A binder for this cold-shock protein from Alphaproteobacteria faced a surface of mixed chemistry. Its strands exposed the flat rings of Tyr15, Phe17, Phe28 and His30, while charged groups such as Lys13, Glu35, Arg57 and Lys59 lay around them. The problem was to cover the rings without stranding a charge or a hydrogen-bonding group away from water.

The target sequence was: MPIGKVKFFNIDKGYGFIAPEDGGNDSFVHISAVERAGMTTLQTDQRVSYDIENDQRGKASAVNLQSV

The starting nanobody, numbered sequentially along its chain, was: QVQLVETGGGLVQAGGSLRLSCAASGRLFRYYAMAWFRQAPGTEREFVALIKADGTIYYADSVKGRFVISRDNDKNMAYLQMNSLKSEDTAIYYCGADTAEPGEILTGPDEYAYWGQGTQVTVSS

A model of the two together, with the target as the first chain:
Amino acid sequence: MPIGKVKFFNIDKGYGFIAPEDGGNDSFVHISAVERAGMTTLQTDQRVSYDIENDQRGKASAVNLQSV
Amino acid sequence: QVQLVETGGGLVQAGGSLRLSCAASGRLFRYYAMAWFRQAPGTEREFVALIKADGTIYYADSVKGRFVISRDNDKNMAYLQMNSLKSEDTAIYYCGADTAEPGEILTGPDEYAYWGQGTQVTVSS
Repeated sequence: MPIGKVKFFNIDKGYGFIAPEDGGNDSFVHISAVERAGMTTLQTDQRVSYDIENDQRGKASAVNLQSV
Repeated sequence: QVQLVETGGGLVQAGGSLRLSCAASGRLFRYYAMAWFRQAPGTEREFVALIKADGTIYYADSVKGRFVISRDNDKNMAYLQMNSLKSEDTAIYYCGADTAEPGEILTGPDEYAYWGQGTQVTVSS
């Protein structure tokens, strides 16, 4: 289960990016995944665990977020 | 989780106009890209128009200048105003929704996770 730090989250636009601690590519995160996790927003530098979900076009996004 | 219901389909004469509506569920509607697709018998589902959460709009070439997509985030509605209708516009019209990254244009039907049941539009000569 990847661990990363929130790079930023823009609540007005409803998205942000998570930088993985192991140095891979940043992961897109949509507010729908944040609210599904029981949160209202994410804070810069917040540590989260997450899964990477690929959609049918192969695009990856962060899901199953938990604060760590 | 988004549930979508299309309304407004019907029979219309060529040259006429029709407005389709897509009612969406959920508090996060304003953060989703909304699109219209259509499918005529014997064909694949074809992209018509897209309106993203940030206001970006994109049209298929076949409908540019005739169709206008819009949304009302307060009412959780997306709309497709169809003007100057032609017989080739006859199809079942579907409303679709999904998330989109900045700069992303979603024109393939496999790029949308949420769909309505469709509404029939028939254009007679």

All structures were computed, and every effect was judged by comparing predicted interfaces, with nothing measured. At the outset, the binder's CDR1 loop lay against the target's Lys13, Gly14 and His30 and the helix bearing Ile31, Ser32 and Glu35. CDR3 reached across Tyr15 and Phe28 to Arg57 and Lys59.

The first variant, Y31N/E111Q, was a far poorer predicted binder than the start. Binder Tyr31 had rested on the target's Lys13, Gly14 and Ile31 and hydrogen-bonded to the Ile11 backbone, while binder Glu111 lay against target Arg57. The variant had no reliable docked arrangement. A small amide probably covered less than the ring, although the lost charge at 111 could also have mattered.

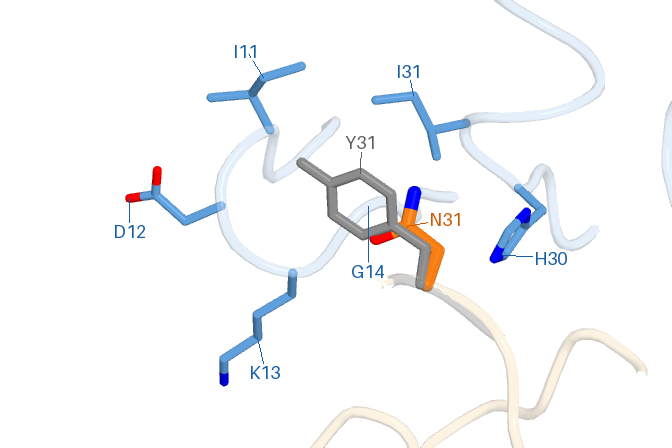
Y31N, laid onto the earlier pose near target Ile11, Lys13, Gly14 and Ile31, with the old side chain gray, the new one orange and the target blue. Only one of the repeated predictions is pictured each time, with dashes for its possible hydrogen bonds; only those that persist from model to model count as bonds in the text.

Y31F/E101Q was predicted to boost binding and became the current lead. Binder Phe31 gave up the hydrogen bond to target Ile11 but kept the ring's packing and the backbone hydrogen bond to target His30, suggesting that the hydroxyl was dispensable. In CDR3, Gln101 stayed against the target's Phe28 and Lys59 and added hydrogen bonds to Ser61 and the Ala60 backbone. Either substitution could have supplied the gain.

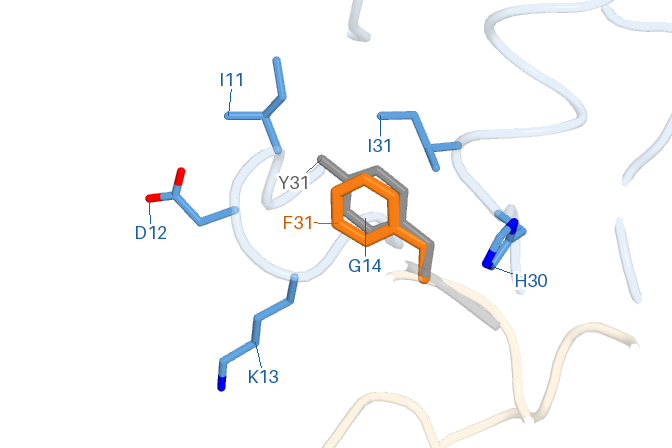
Y31F among target Ile11, Lys13, Gly14, His30 and Ile31.

E104H/I105D/Y114Q gave a poorer predicted binder than the current lead. His104 lay against target Lys59 and removed an acid that had sat near target Asp55. However, Asp105 lost the backbone hydrogen bond that Ile105 had made to target Arg57, and Gln114 lost a faint contact with target Arg36. New contacts elsewhere, including a salt bridge from binder Asp98 to target Lys59, evidently did not compensate.

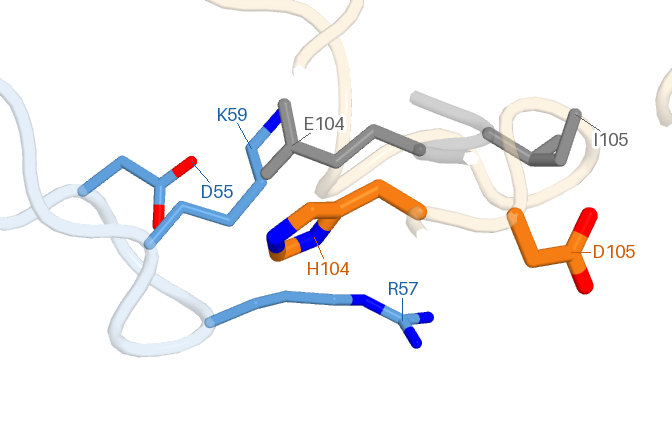
E104H and I105D beside target Asp55, Arg57 and Lys59.

Predicted binding fell sharply with T99S/P102V/Y114H, and the complex could not be modelled with confidence. Binder Thr99 had leaned on target His30, Pro102 had covered target Tyr15 and Phe28, and Tyr114 had only grazed target Arg36. Serine lacks threonine's methyl group and valine lacks proline's backbone constraint, so CDR3 may have fitted the rings less closely.

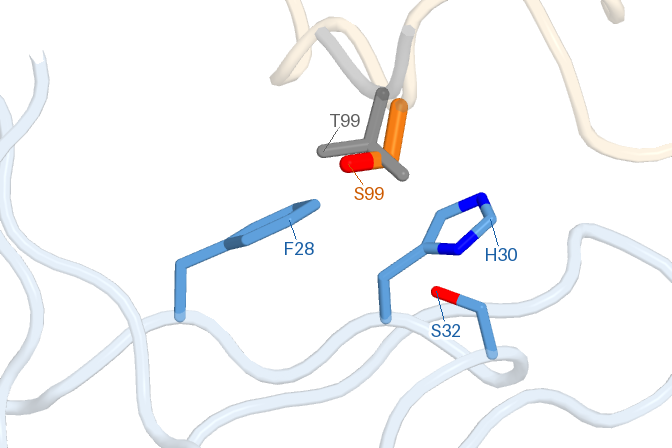
T99S near target Phe28, His30 and Ser32.

L28K/F31Y/E104R was also predicted to diminish binding greatly, leaving no dependable pose. Binder Leu28 had packed against the target's Ile31, Ser32 and Glu35, where lysine introduced a charge. Arg104 put another positive group in the part of CDR3 facing target Arg57 and Lys59. Both were plausible liabilities, whereas tyrosine at 31 had at least been compatible with docking in the starting design.

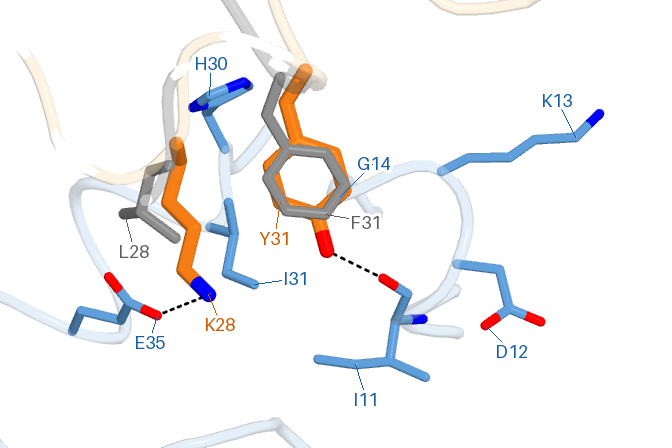
F31Y and L28K with target Lys13, Gly14, His30, Ile31 and Glu35.

R30N/Q101W/Y114T proved a much poorer predicted binder, with no settled placement on the target. Binder Arg30 and Tyr114 had merely brushed target Asp12 and Arg36, respectively, while Gln101 had both packed and hydrogen-bonded. Tryptophan may have been too bulky for its place beside target Phe28, but its effect was not isolated.

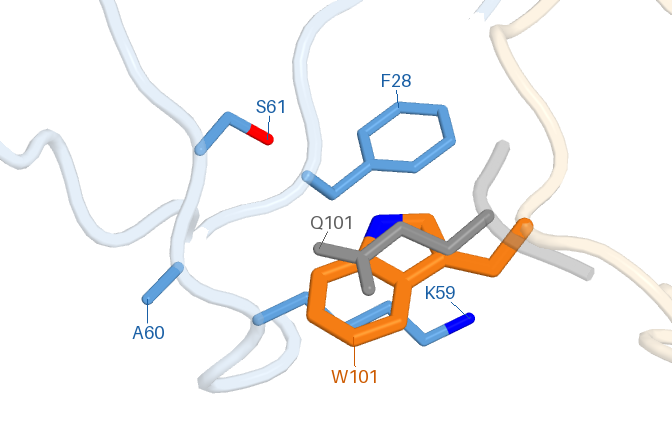
Q101W beside target Phe28, Lys59, Ala60 and Ser61.

The single substitution L28R was predicted to diminish binding severely. Leucine's contacts with the target helix gave way to an uncertain pose, even though target Glu35 offered arginine a possible partner. Together with the earlier lysine variant, this suggested that the spot next to target Ile31 suited a compact nonpolar side chain better than a long cation.

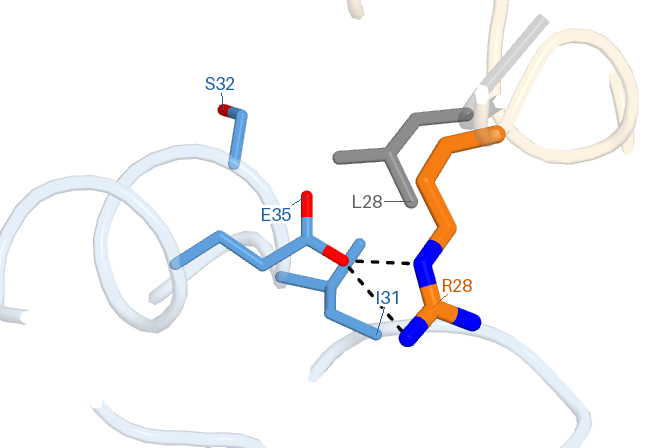
L28R at target Ile31, Ser32 and Glu35.

E104D/L106P/E111G yielded a better predicted binder and replaced the current lead. Binder Glu104 and Glu111 had both been close to the like charge of target Asp55. The shorter Asp104 instead formed a salt bridge with target Arg57, and Gly111 made no lasting contact. Pro106 lightly touched Arg57, where leucine had made no regular contact. Better charge pairing was a likely explanation, though proline may also have shaped the loop.

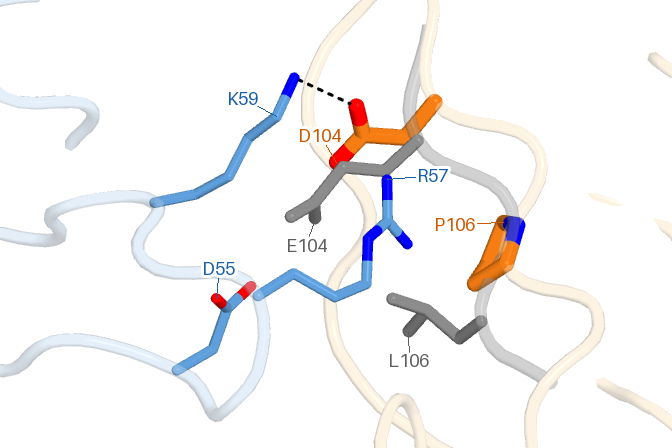
E104D and L106P near target Asp55, Arg57 and Lys59.

With F31L/D104Y, predicted binding dropped steeply and no credible complex emerged. Leucine kept binder position 31 nonpolar but lacked the flat face that had lain over target Gly14. Tyrosine at 104 removed the charge that paired with target Arg57. Either loss might have been enough.

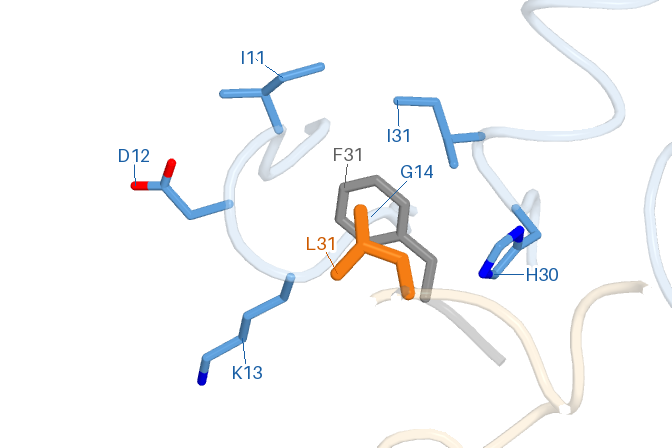
F31L among target Lys13, Gly14, His30 and Ile31.

R30N/Q101F was a far poorer predicted binder, again without a trustworthy pose. Phenylalanine could not reproduce the side-chain hydrogen bonding of binder Gln101, which had reached the target's Ala60 backbone. Yet this variant shared R30N with the tryptophan variant, so the loss of binder Arg30 near target Asp12 could have explained both results.

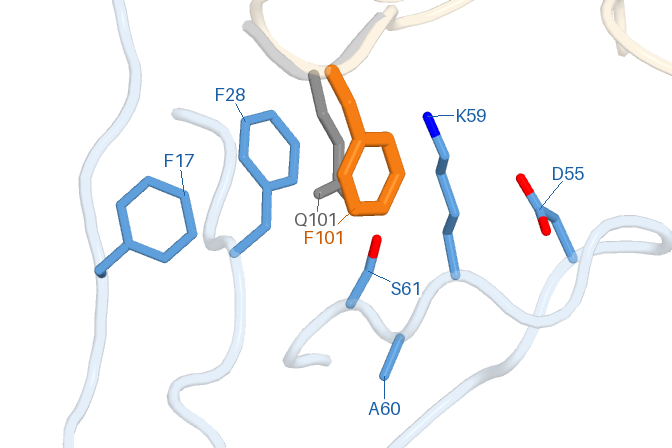
Q101F with target Phe17, Phe28, Lys59, Ala60 and Ser61.

F31E, made alone, was predicted to diminish binding drastically, and its docking was unresolved. The binder's ring had covered target Gly14 and Ile31 as well as Lys13. A carboxylate there would probably have shed water at a high cost, which the nearby lysine apparently could not repay.

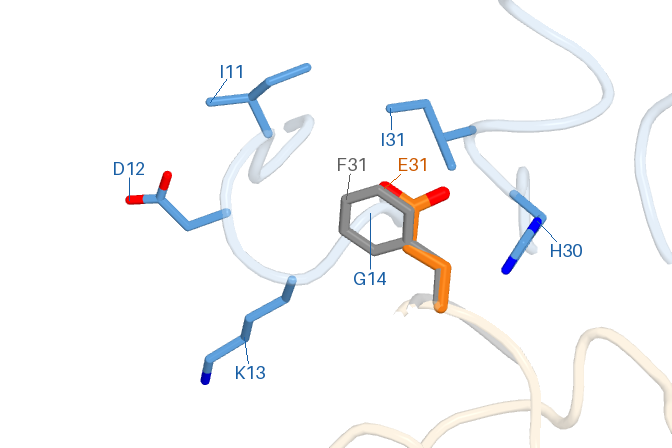
F31E laid onto the earlier pose, near target Lys13, Gly14, His30 and Ile31.

Restoring two starting residues with F31Y/Q101E made a poorer predicted binder than the current lead. Binder Tyr31 regained its hydrogen bond to the target's Ile11 backbone. Glu101 kept its contact with target Phe28 but lost those with Lys59 and Ala60. The hydroxyl's extra bond thus did not secure an advantage, though the two effects remained entangled.

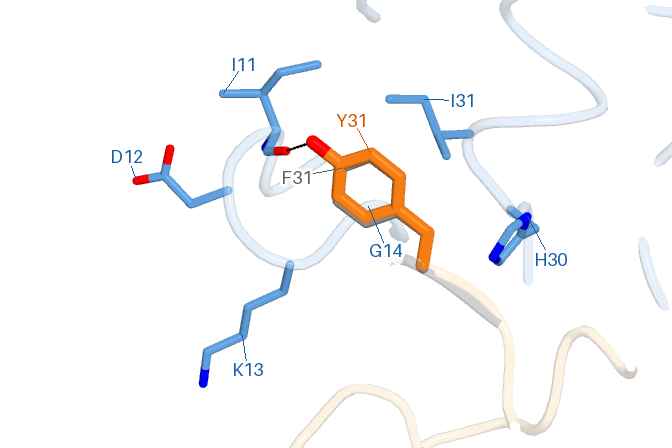
F31Y beside target Ile11, Lys13, Gly14, His30 and Ile31.

A large decline in predicted binding followed R30I/Y32Q/P106D, for which no firm pose was found. The variant removed binder Tyr32 from target His30, along with the light contacts of Arg30 with target Asp12 and Pro106 with target Arg57. Losing the aromatic packing may have hurt, but this was also another variant lacking Arg30.

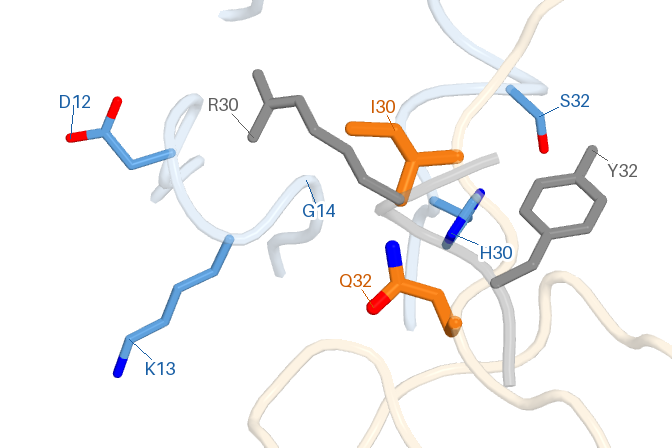
Y32Q and R30I laid onto the earlier pose, near target Asp12, Lys13, His30 and Ser32.

D98H was predicted to boost binding on its own and was carried forward. Neither aspartate nor histidine at this CDR3 position touched the target consistently, so direct contacts did not explain the gain. An effect on the loop's shape or charge was possible.

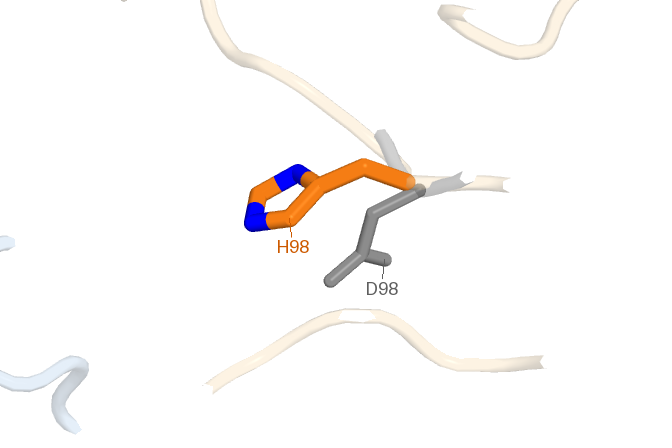
D98H, with no target residue close enough to be drawn.

A33L/K52R/Q101E was a better predicted binder still and became the current lead. Binder positions 33 in CDR1 and 52 in CDR2 had no persistent target contact before or after. Glu101 again kept target Phe28 while losing Lys59 and the Ala60 hydrogen bond. The contacts did not account for the improvement, but they showed that the glutamine's bond was not essential. This hinted that Phe31 had contributed to the earlier gain.

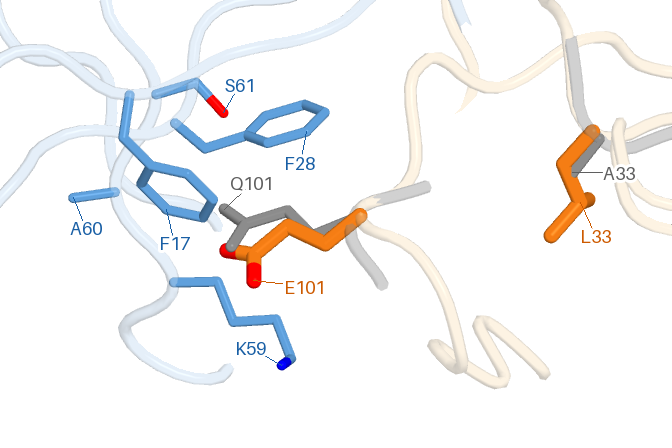
Q101E and A33L, with target Phe17, Phe28, Lys59, Ala60 and Ser61.

R30S alone was predicted to diminish binding greatly and left the binder without a convincing pose. In the current lead, binder Arg30 hydrogen-bonded to the backbone of target Asp12, which serine was probably too short to reach. Every variant lacking this arginine had fared badly, suggesting that its earlier, marginal contact had understated its role.

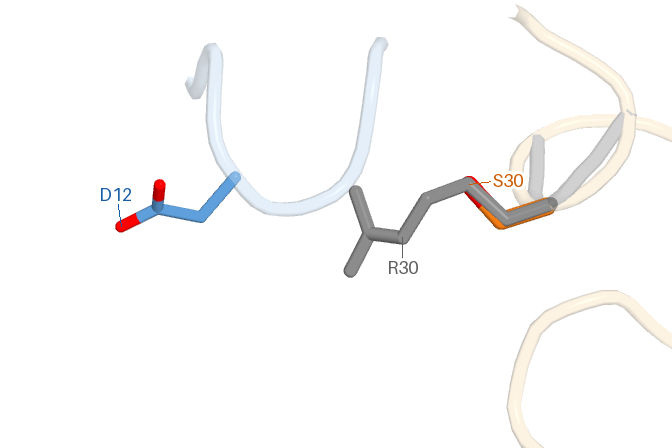
R30S laid onto the earlier pose, near target Asp12.

The best design overall carried Y31F/A33L/K52R/D98H/E104D/L106P/E111G, with position 101 back at glutamate. It was a far better predicted binder than the start, and its interface was modelled with confidence.

Its sequence was: QVQLVETGGGLVQAGGSLRLSCAASGRLFRFYLMAWFRQAPGTEREFVALIRADGTIYYADSVKGRFVISRDNDKNMAYLQMNSLKSEDTAIYYCGAHTAEPGDIPTGPDGYAYWGQGTQVTVSS

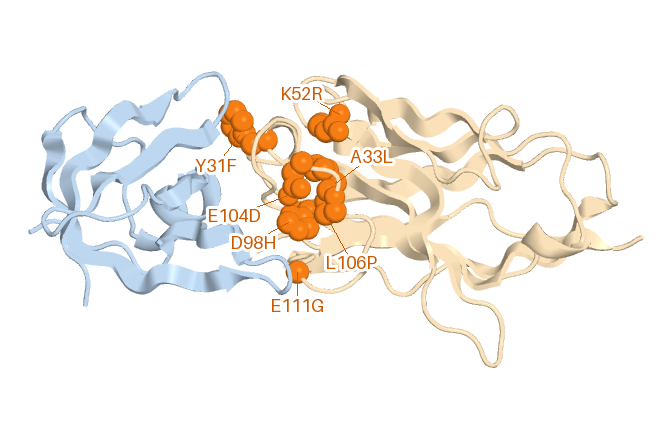
The final complex, with the target pale blue, the binder pale orange and the side chains that differ from the start as orange spheres.

The predictions favored a CDR1 with nonpolar Leu28 against the target helix, long, basic Arg30 reaching target Asp12, and aromatic Phe31 over target Lys13, Gly14 and Ile31. Single substitutions supported each of these positions. Binder Arg27, never varied, paired with target Glu35. The target's rings were covered by binder Tyr32 and Thr99 at His30, Pro102 at Tyr15, and glutamate or glutamine at 101 against Phe28. At the edge, the preferred design used a short acid, Asp104, at target Arg57 and Lys59, with binder Asp110 hydrogen-bonded to target Gln56. Histidine at 98 was favored without a direct contact.

The clearest things to avoid, by these predictions, were a cation at binder position 28, a short side chain at 30 and an acid at 31. Evidence from combined substitutions also argued, less firmly, against other nonaromatic residues at 31, large rings at 101, loss of the acid at 104, and acids crowded near target Asp55.